# A nanobody against a helical DUF3135 domain

The starting design was a nanobody (VHH) set against a largely helical face of a DUF3135 domain-containing protein from Motiliproteus. All structures and binding outcomes here came from computation, and none was measured.

Target sequence: MDISQKMSPRQQATLSTLIRRFNQERLPRIQAMQVRVHQGELLGEIELQYLERVIRDLRRNQAKALGNPRFEALLSKVVALYVDVTDKALENERAFRQR

Starting nanobody: QVQLQESGGGLVEAGGSLRLSCLGSGLPDSFMIVGWFRQAPGKEREFVASIFLLDGFTNYADSVKGRFTISRDNAKNTVYLQMSSLKPEDTAVYYCAGAGPSTPTVWGQGTQVTVSS

Folding the sequences together gives this model.
């Protein structure tokens, strides 16, 4: 993604608010899920659906955030967390079923 | 059956370039993301880059920004990782993974990249 597209001041303020609220509310919840699955816990359907909604919400705003370094960093972090959490949750479920 | 197969790894000198390929077969419509991850000996697997399959939006780890480019060829069901300005620190087994909310994460078998000084 290049820097050729510029956001208006209003668009930048909206994006900054979205990123701040995400970091304060959603990111800690996903990070807590990560800790739990690495401790061997299972995740339920509600938790998996929450992860899906988080990704969809970020993607819904991606056109507005094109080229913004803070948004790109946030999305990269969330993608990595999503893959790690869902992969480890699946591993834990397989181990539990084999008991 | 969903499968991912990496290729393109090898030995390369520092400053050199490689292009990794991740060939998908049986990719369901529910896959949202394909990503590249890497694992060096004795270290945890770490995120490298990802691409959203529907719209091509890309993300990169800070350690590879400006040096690596992820892309997709929909006609070939292949995701690429173009690596440039390679450093010895980039030495790792590189894995591609496909993930989505309705589909279990699928990992490829990995391809070794070795960057000599």
């Amino acid at each position: 993604m290049d820097i050729s597209q510029k956001m208006s001041p209003r668009q930048q303020a909206t994006l900054s608010t979205l990123i701040r609220r995400f970091n304060q509310e959603r990111l800690p919840r996903i990070q807590a899920m990560q800790v739990r699955v690495h401790q061997g816990e299972l995740l339920g359907e509600i938790e998996l659906q929450y992860l899906e909604r988080v990704i969809r919400d970020l993607r819904r705003n991606q056109a507005k955030a094109l080229g913004n370094p803070r948004f790109e960093a946030l999305l990269s972090k969330v993608v990595a967390l999503y893959v790690d959490v869902t992969d480890k949750a699946l591993e834990n479920e397989r181990a539990f079923r084999q008991r | 059956q969903v499968q991912l197969q990496e290729s393109g790894g090898g030995l390369v000198e520092a400053g050199g370039s490689l292009r990794l390929s991740c060939l998908g077969s049986g990719l369901p419509d529910s896959f949202m993301i394909v990503g590249w991850f890497r694992q060096a000996p004795g270290k945890e697997r770490e995120f490298v880059a990802s691409i959203f399959l529907l719209d091509g939006f890309t993300n990169y780890a800070d350690s590879v920004k400006g040096r690596f480019t992820i892309s997709r060829d929909n006609a070939k069901n292949t995701v690429y990782l173009q690596m440039s300005s390679l450093k010895p620190e980039d030495t790792a087994v590189y894995y591609c993974a496909g993930a989505g909310p309705s589909t279990p994460t699928v990992w490829g078998q990995g391809t070794q990249v070795t960057v000599s000084s």

Residues are numbered sequentially along each chain, without an antibody numbering scheme.

The nanobody used its framework as well as its loops. M32 and I33 of CDR1 lay against the target's I55, V79 and Y82, while framework residues F37, F47 and W107 covered S76, A80, V83 and D87. On one flank, CDR2 met the target's R59, Q62, L66 and L75. On the other, CDR3 reached E52, Y82, T86 and L90. Each mutant carried one swap, made in the best design so far and compared with it.

## CDR3 beside the target's E52

The first swap, P101L, replaced a CDR3 proline that rested against the target's E52. This mutant ranked worse, and the starting design was retained. The leucine could not be placed with confidence, so its contacts offered no explanation. Proline restricts the backbone, and this version of the loop may have depended on that restraint.

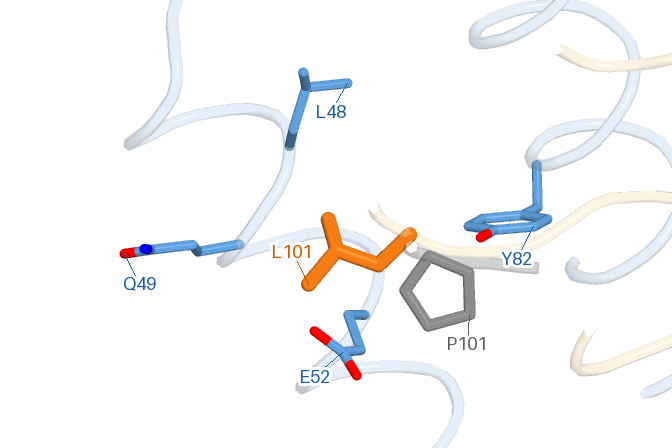
P101L near the target's L48, Q49, E52 and Y82, with the old side chain in gray, the new one in orange and target residues in blue. Only one of the repeated predictions is pictured each time, with dashes for its possible hydrogen bonds; the text follows the consensus of the predictions, so the two can differ.

## The aromatic residues of CDR2

F57G removed a phenyl ring that touched the target's Q62, L66 and L75. The mutant was predicted to bind far better and became the best design so far. The glycine itself only grazed R59, but contacts changed across the interface. The nanobody's M32 gained the target's R56, I33 gained I55, and F47 gained V79. Meanwhile F52 left L75 and V79, and D55 lost its hydrogen bond to Q62.

The ring had probably propped the nanobody in a less favorable position. A side chain can make contacts of its own and still keep its neighbors from fitting well.

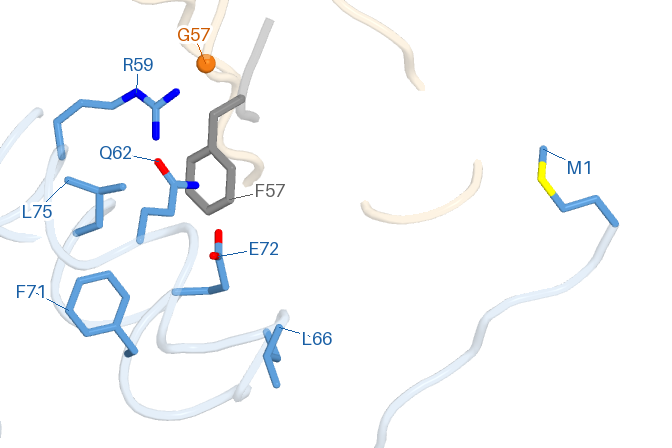
F57G, with target residues including R59, Q62, L66 and L75.

The nearby F52 now lay against the target's I55 and R59, and F52L exchanged its ring for a branched aliphatic side chain. This swap was expected to hurt greatly and was dropped. Leucine kept the contact with R59 but lost I55, although the nanobody's M32 picked up E52. A broad, flat ring can cover a hydrophobic residue while lying along an arginine, and leucine was probably too small to do both.

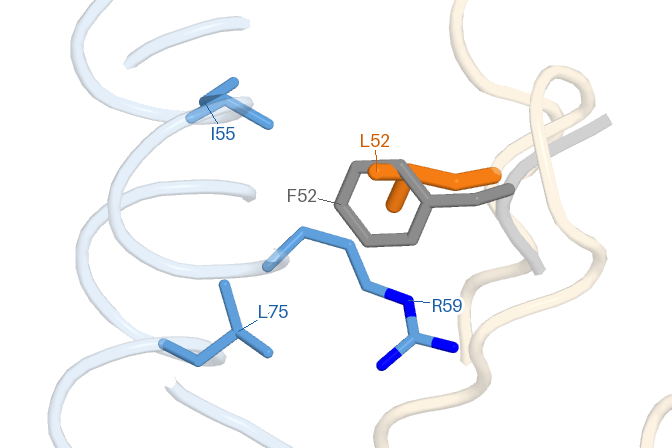
F52L, with the target's I55, R59 and L75.

## CDR3 along the target's Y82, T86 and D87

P104G took out a proline that leaned on the target's L90. The mutant ranked better and became the best design so far. Glycine only brushed T86 and L90, but the adjacent T105 gained a hydrogen bond to the backbone of the target's V83. In CDR1, I33 gained Y82, and M32 traded R56 for E52. The nanobody's N59 lost hydrogen bonds to E72 and the S76 backbone. A more flexible loop may have let T105 settle against the helix, outweighing those losses.

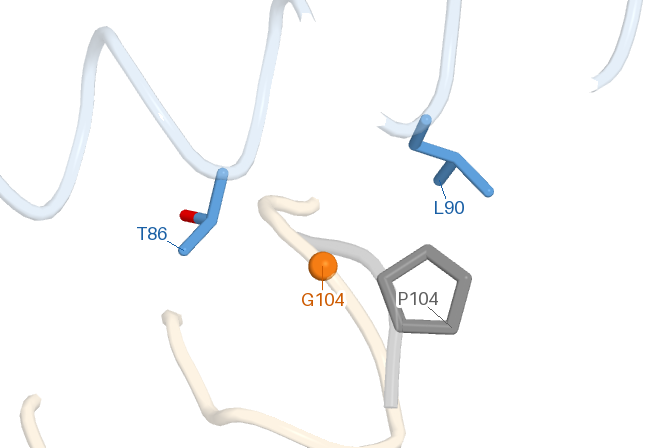
P104G, with the target's T86 and L90.

T105 now touched the target's V83 and D87, and formed hydrogen bonds with their backbone and with T86. T105K put a long, positively charged side chain in its place. The mutant was predicted to bind far worse and was discarded.

Lysine formed a salt bridge with D87 and touched V83 and T86, but the threonine's hydrogen bonds disappeared and the nanobody shifted on the target. Its M32, I33 and D55 lost close contact with E52, I55 and R59, respectively. Pairing opposite charges apparently could not make up for losing a short side chain that fitted closely.

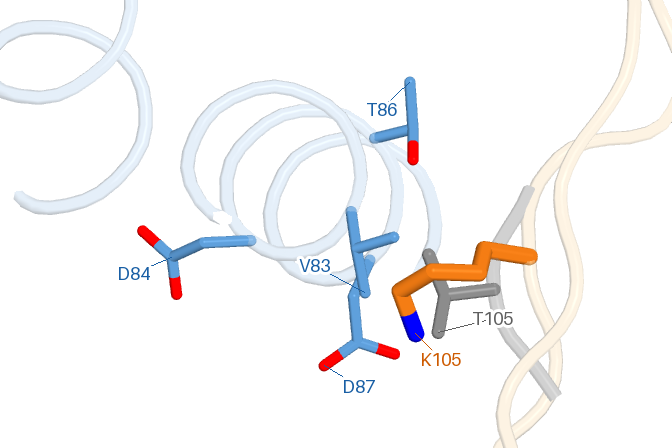
T105K, with the target's V83, D84, T86 and D87.

P101L was then tried in the design carrying F57G/P104G, where the proline still touched the target's E52. Here the swap was expected to help, and the mutant became the best design so far. Leucine spread across L48, Q49 and E52, and its backbone formed a hydrogen bond with Y82. The nanobody's M32 regained R56 and N59 recovered its bonds to E72 and the S76 backbone, while D55 lay less closely against R59.

The same swap had thus given opposite predictions in two backgrounds. The glycine at 104 may have freed the loop to present the leucine, or the glycine at 57 may have improved the approach. These mutants did not separate the two explanations.

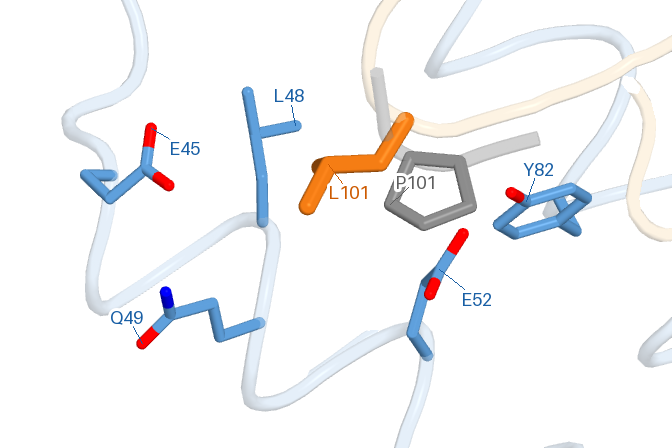
P101L in the F57G/P104G background, with the target's E45, L48, Q49, E52 and Y82.

T105N offered another small polar side chain in place of the threonine bonded to the target's V83, T86 and D87. It ranked far worse and was not kept. Asparagine still formed hydrogen bonds with all of those residues, though no longer with the D87 backbone, and the nanobody's R45 and W107 made new contacts with D87. However, F37 lost the target's A80, and A99 lost V83.

Together with the lysine result, this suggested that threonine's compact, branched shape mattered as well as its polarity. Both replacements were longer, and both disturbed contacts elsewhere.

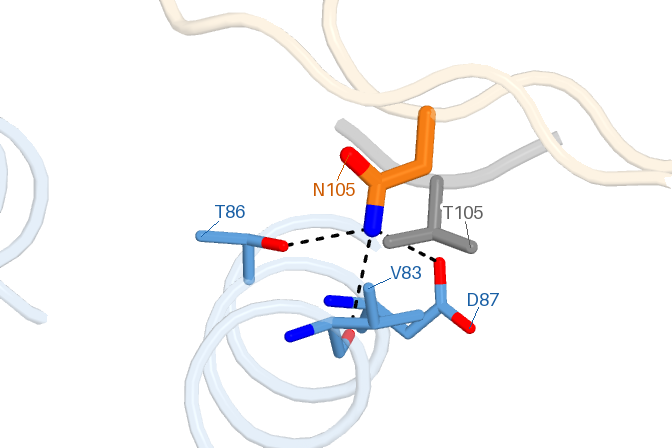
T105N, with the target's V83, T86 and D87.

L101V shortened the leucine that covered the target's L48, Q49 and E52. Predicted binding was about the same, so leucine stayed. Valine gave up Q49 but kept L48, E52 and the backbone hydrogen bond to Y82, and it also lay against that tyrosine. In this background, either aliphatic side chain seemed able to fill the site.

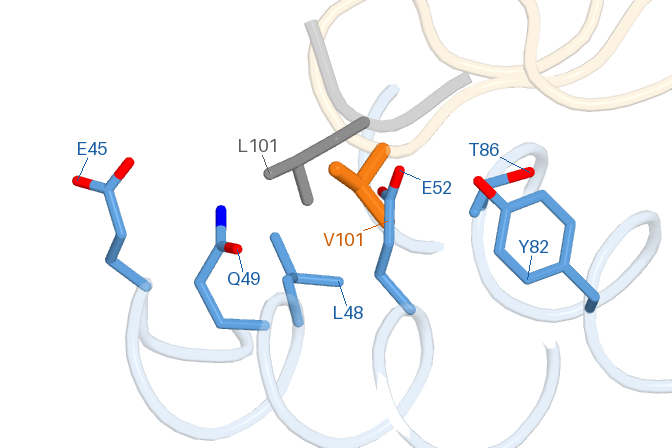
L101V, with target residues including L48, Q49, E52 and Y82.

## The CDR2 turn near the target's R56 and R59

L54H changed a leucine that had only slight contact with the target's R56. The mutant ranked about level with the best design so far, which was retained. Histidine was just as loosely engaged with R56, so the position probably lay too far out on the rim for this change in chemistry to matter.

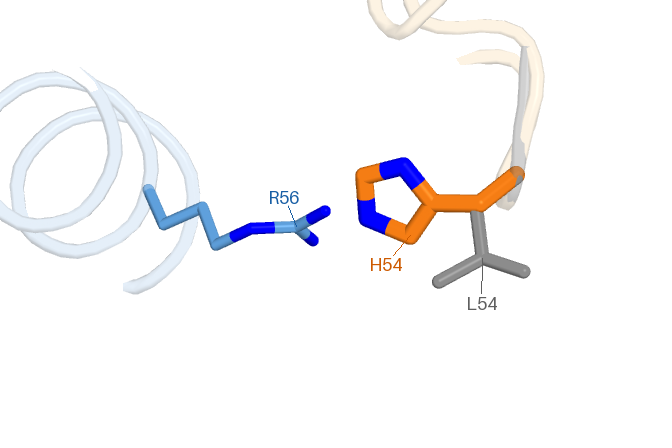
L54H, with the target's R56.

G57F restored the original phenylalanine where glycine was skimming the target's R59. The mutant was predicted to bind far worse, and glycine remained. The ring touched Q62 and the nanobody's K65 gained a salt bridge with E72, but N59 lost its bond to the E72 backbone. M32 also lost the target's R56 and I33 lost I55, both contacts that had appeared when the ring was removed. The reversal supported the idea that bulk at 57 kept CDR1 from seating fully.

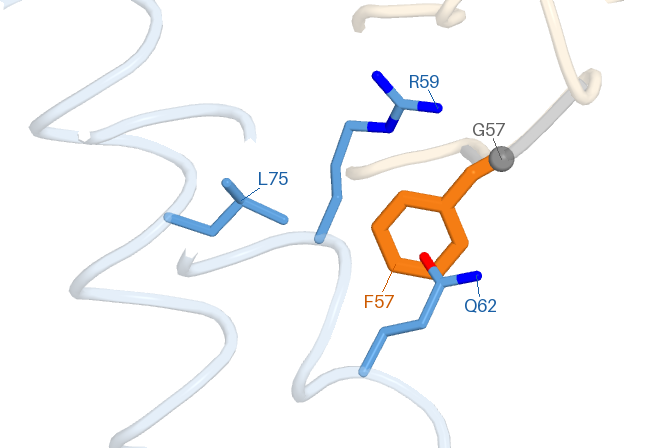
G57F, with the target's R59, Q62 and L75.

D55G removed the aspartate that formed a salt bridge with the target's R59. The swap was expected to make little difference and was not carried forward. Glycine had no lasting contact with the target, and the nanobody's N59 loosened its hold on E72 and S76. In exchange, L54 came against R59 and K65 paired with E72. Either these gains offset the losses or the original salt bridge contributed little, as is common for charge pairs exposed to water.

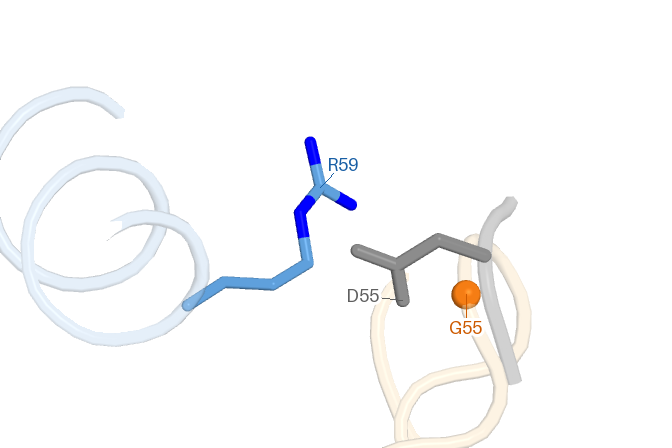
D55G, with the target's R59.

## The hydrophobic center

A99F placed a large ring where a CDR3 alanine met the target's Y82 and V83. This was expected to hurt severely, and alanine was kept. Phenylalanine touched the same residues, but the nanobody's I33 lost V79 and Y82, and F37 lost A80. The methyl group had probably filled the available space already, so that the ring wedged the surfaces apart.

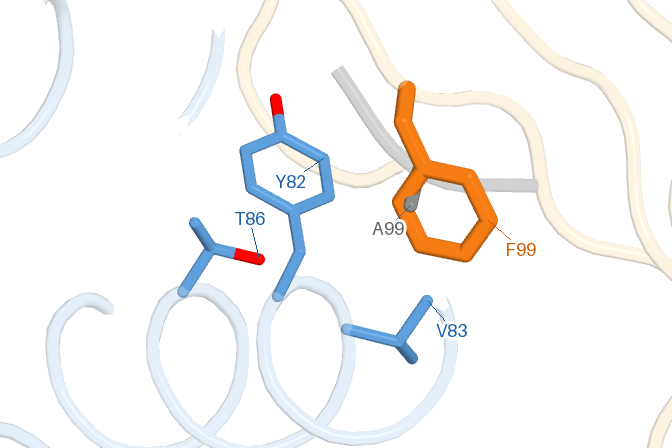
A99F, with the target's Y82, V83 and T86.

I33A trimmed the CDR1 isoleucine that spanned the target's I55, V79 and Y82. The mutant ranked worse and was set aside. Alanine made no steady contact with the target, which likely left a gap over this hydrophobic patch. Neighboring positions in the same patch thus appeared to need side chains of quite different sizes.

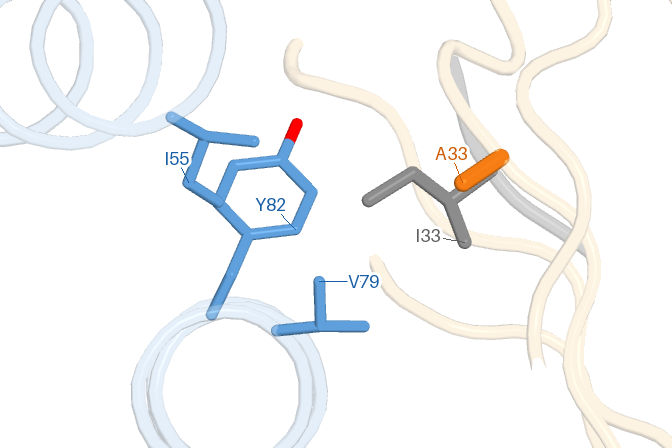
I33A, with the target's I55, V79 and Y82.

## The CDR2 strand near the target's Q62, E72 and S76

The nanobody's N59 lay against the target's L75 and S76, and formed hydrogen bonds with the side chains and backbone of E72 and S76. N59V replaced it with a nonpolar residue. The mutant was predicted to bind about as well, leaving the best design so far unchanged.

Valine kept the contacts with L75 and S76 but made none of the hydrogen bonds. The nanobody's Y60 also lost its backbone bond to S76, and I33 lost I55. Polar groups give up bonds to water when they pair, which may explain why this network offered little net advantage.

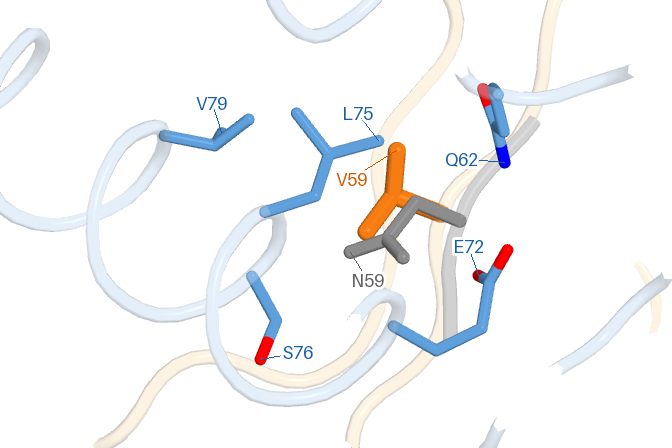
N59V, with target residues including E72, L75 and S76.

N59Q lengthened the same asparagine, keeping the amide that had bonded to the target's E72 and S76. It too ranked about the same and was not adopted. Glutamine bonded to Q62 instead and still touched L75. The nanobody's F47 moved from V79 to A80, W107 lay closer to D87, and I33 lost I55. Position 59 seemed to tolerate several arrangements, all of which included contact with L75.

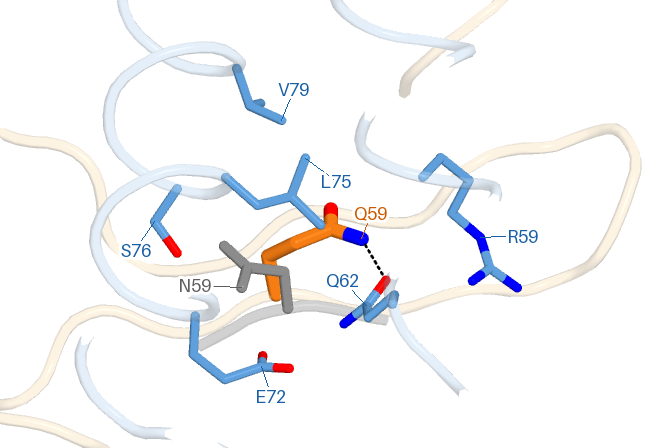
N59Q, with target residues including Q62, E72, L75 and S76.

T58H altered a residue whose contact was a hydrogen bond from its own backbone to the target's Q62. The swap was expected neither to help nor to hurt appreciably, and threonine stayed. Histidine preserved the bond and added no contact, as would be expected if the side chain pointed away from the target.

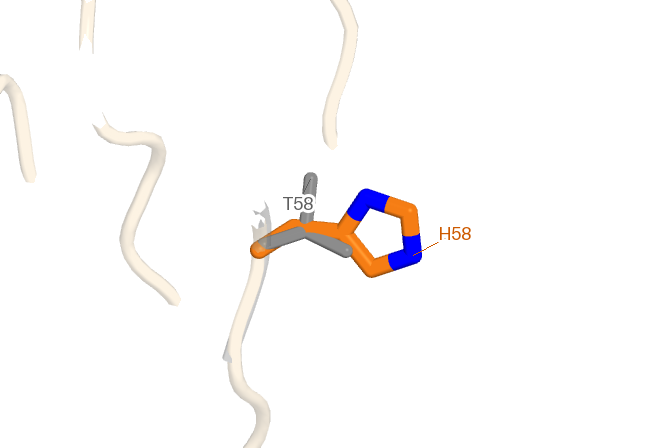
Close-up of T58H, with no target residue near enough to be drawn.

## The resulting interface

The best design overall carried F57G/P101L/P104G. It was predicted to bind far better than the starting nanobody, and its interface was modelled with confidence.

Final nanobody: QVQLQESGGGLVEAGGSLRLSCLGSGLPDSFMIVGWFRQAPGKEREFVASIFLLDGGTNYADSVKGRFTISRDNAKNTVYLQMSSLKPEDTAVYYCAGAGLSTGTVWGQGTQVTVSS

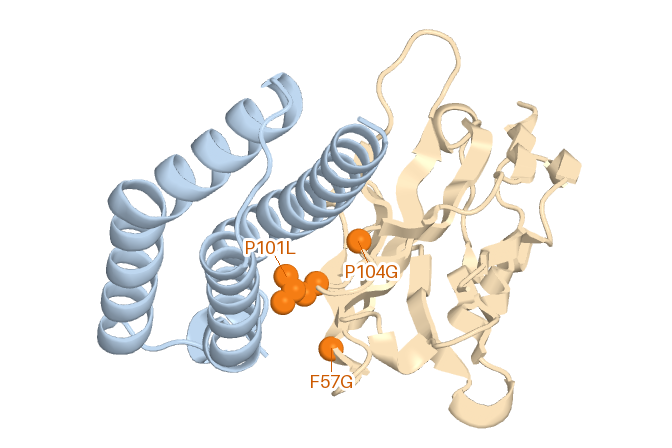
The whole final complex, with the target in pale blue, the nanobody in pale orange and the side chains that differ from the start as orange spheres.

The predictions favored a close fit over the target's I55, V79, Y82 and V83, with a substantial hydrophobic side chain at nanobody position 33 and a small one at 99. They favored an aromatic ring at 52 against I55 and R59, and threonine at 105 against V83, T86 and D87. Glycine was preferred at 57 and 104, and with those in place, leucine or valine suited position 101 beside L48 and E52. The nanobody's M32, F37, F47 and W107 also lined the interface but were never varied, while 54, 55, 58 and 59 tolerated the swaps tried.

The changes to avoid were bulky rings at 57 or 99, smaller side chains at 33 or 52, and longer ones at 105, even when they offered a salt bridge. In these models, the target favored a binder that seated closely on its hydrophobic center over one that added polar contacts at the rim.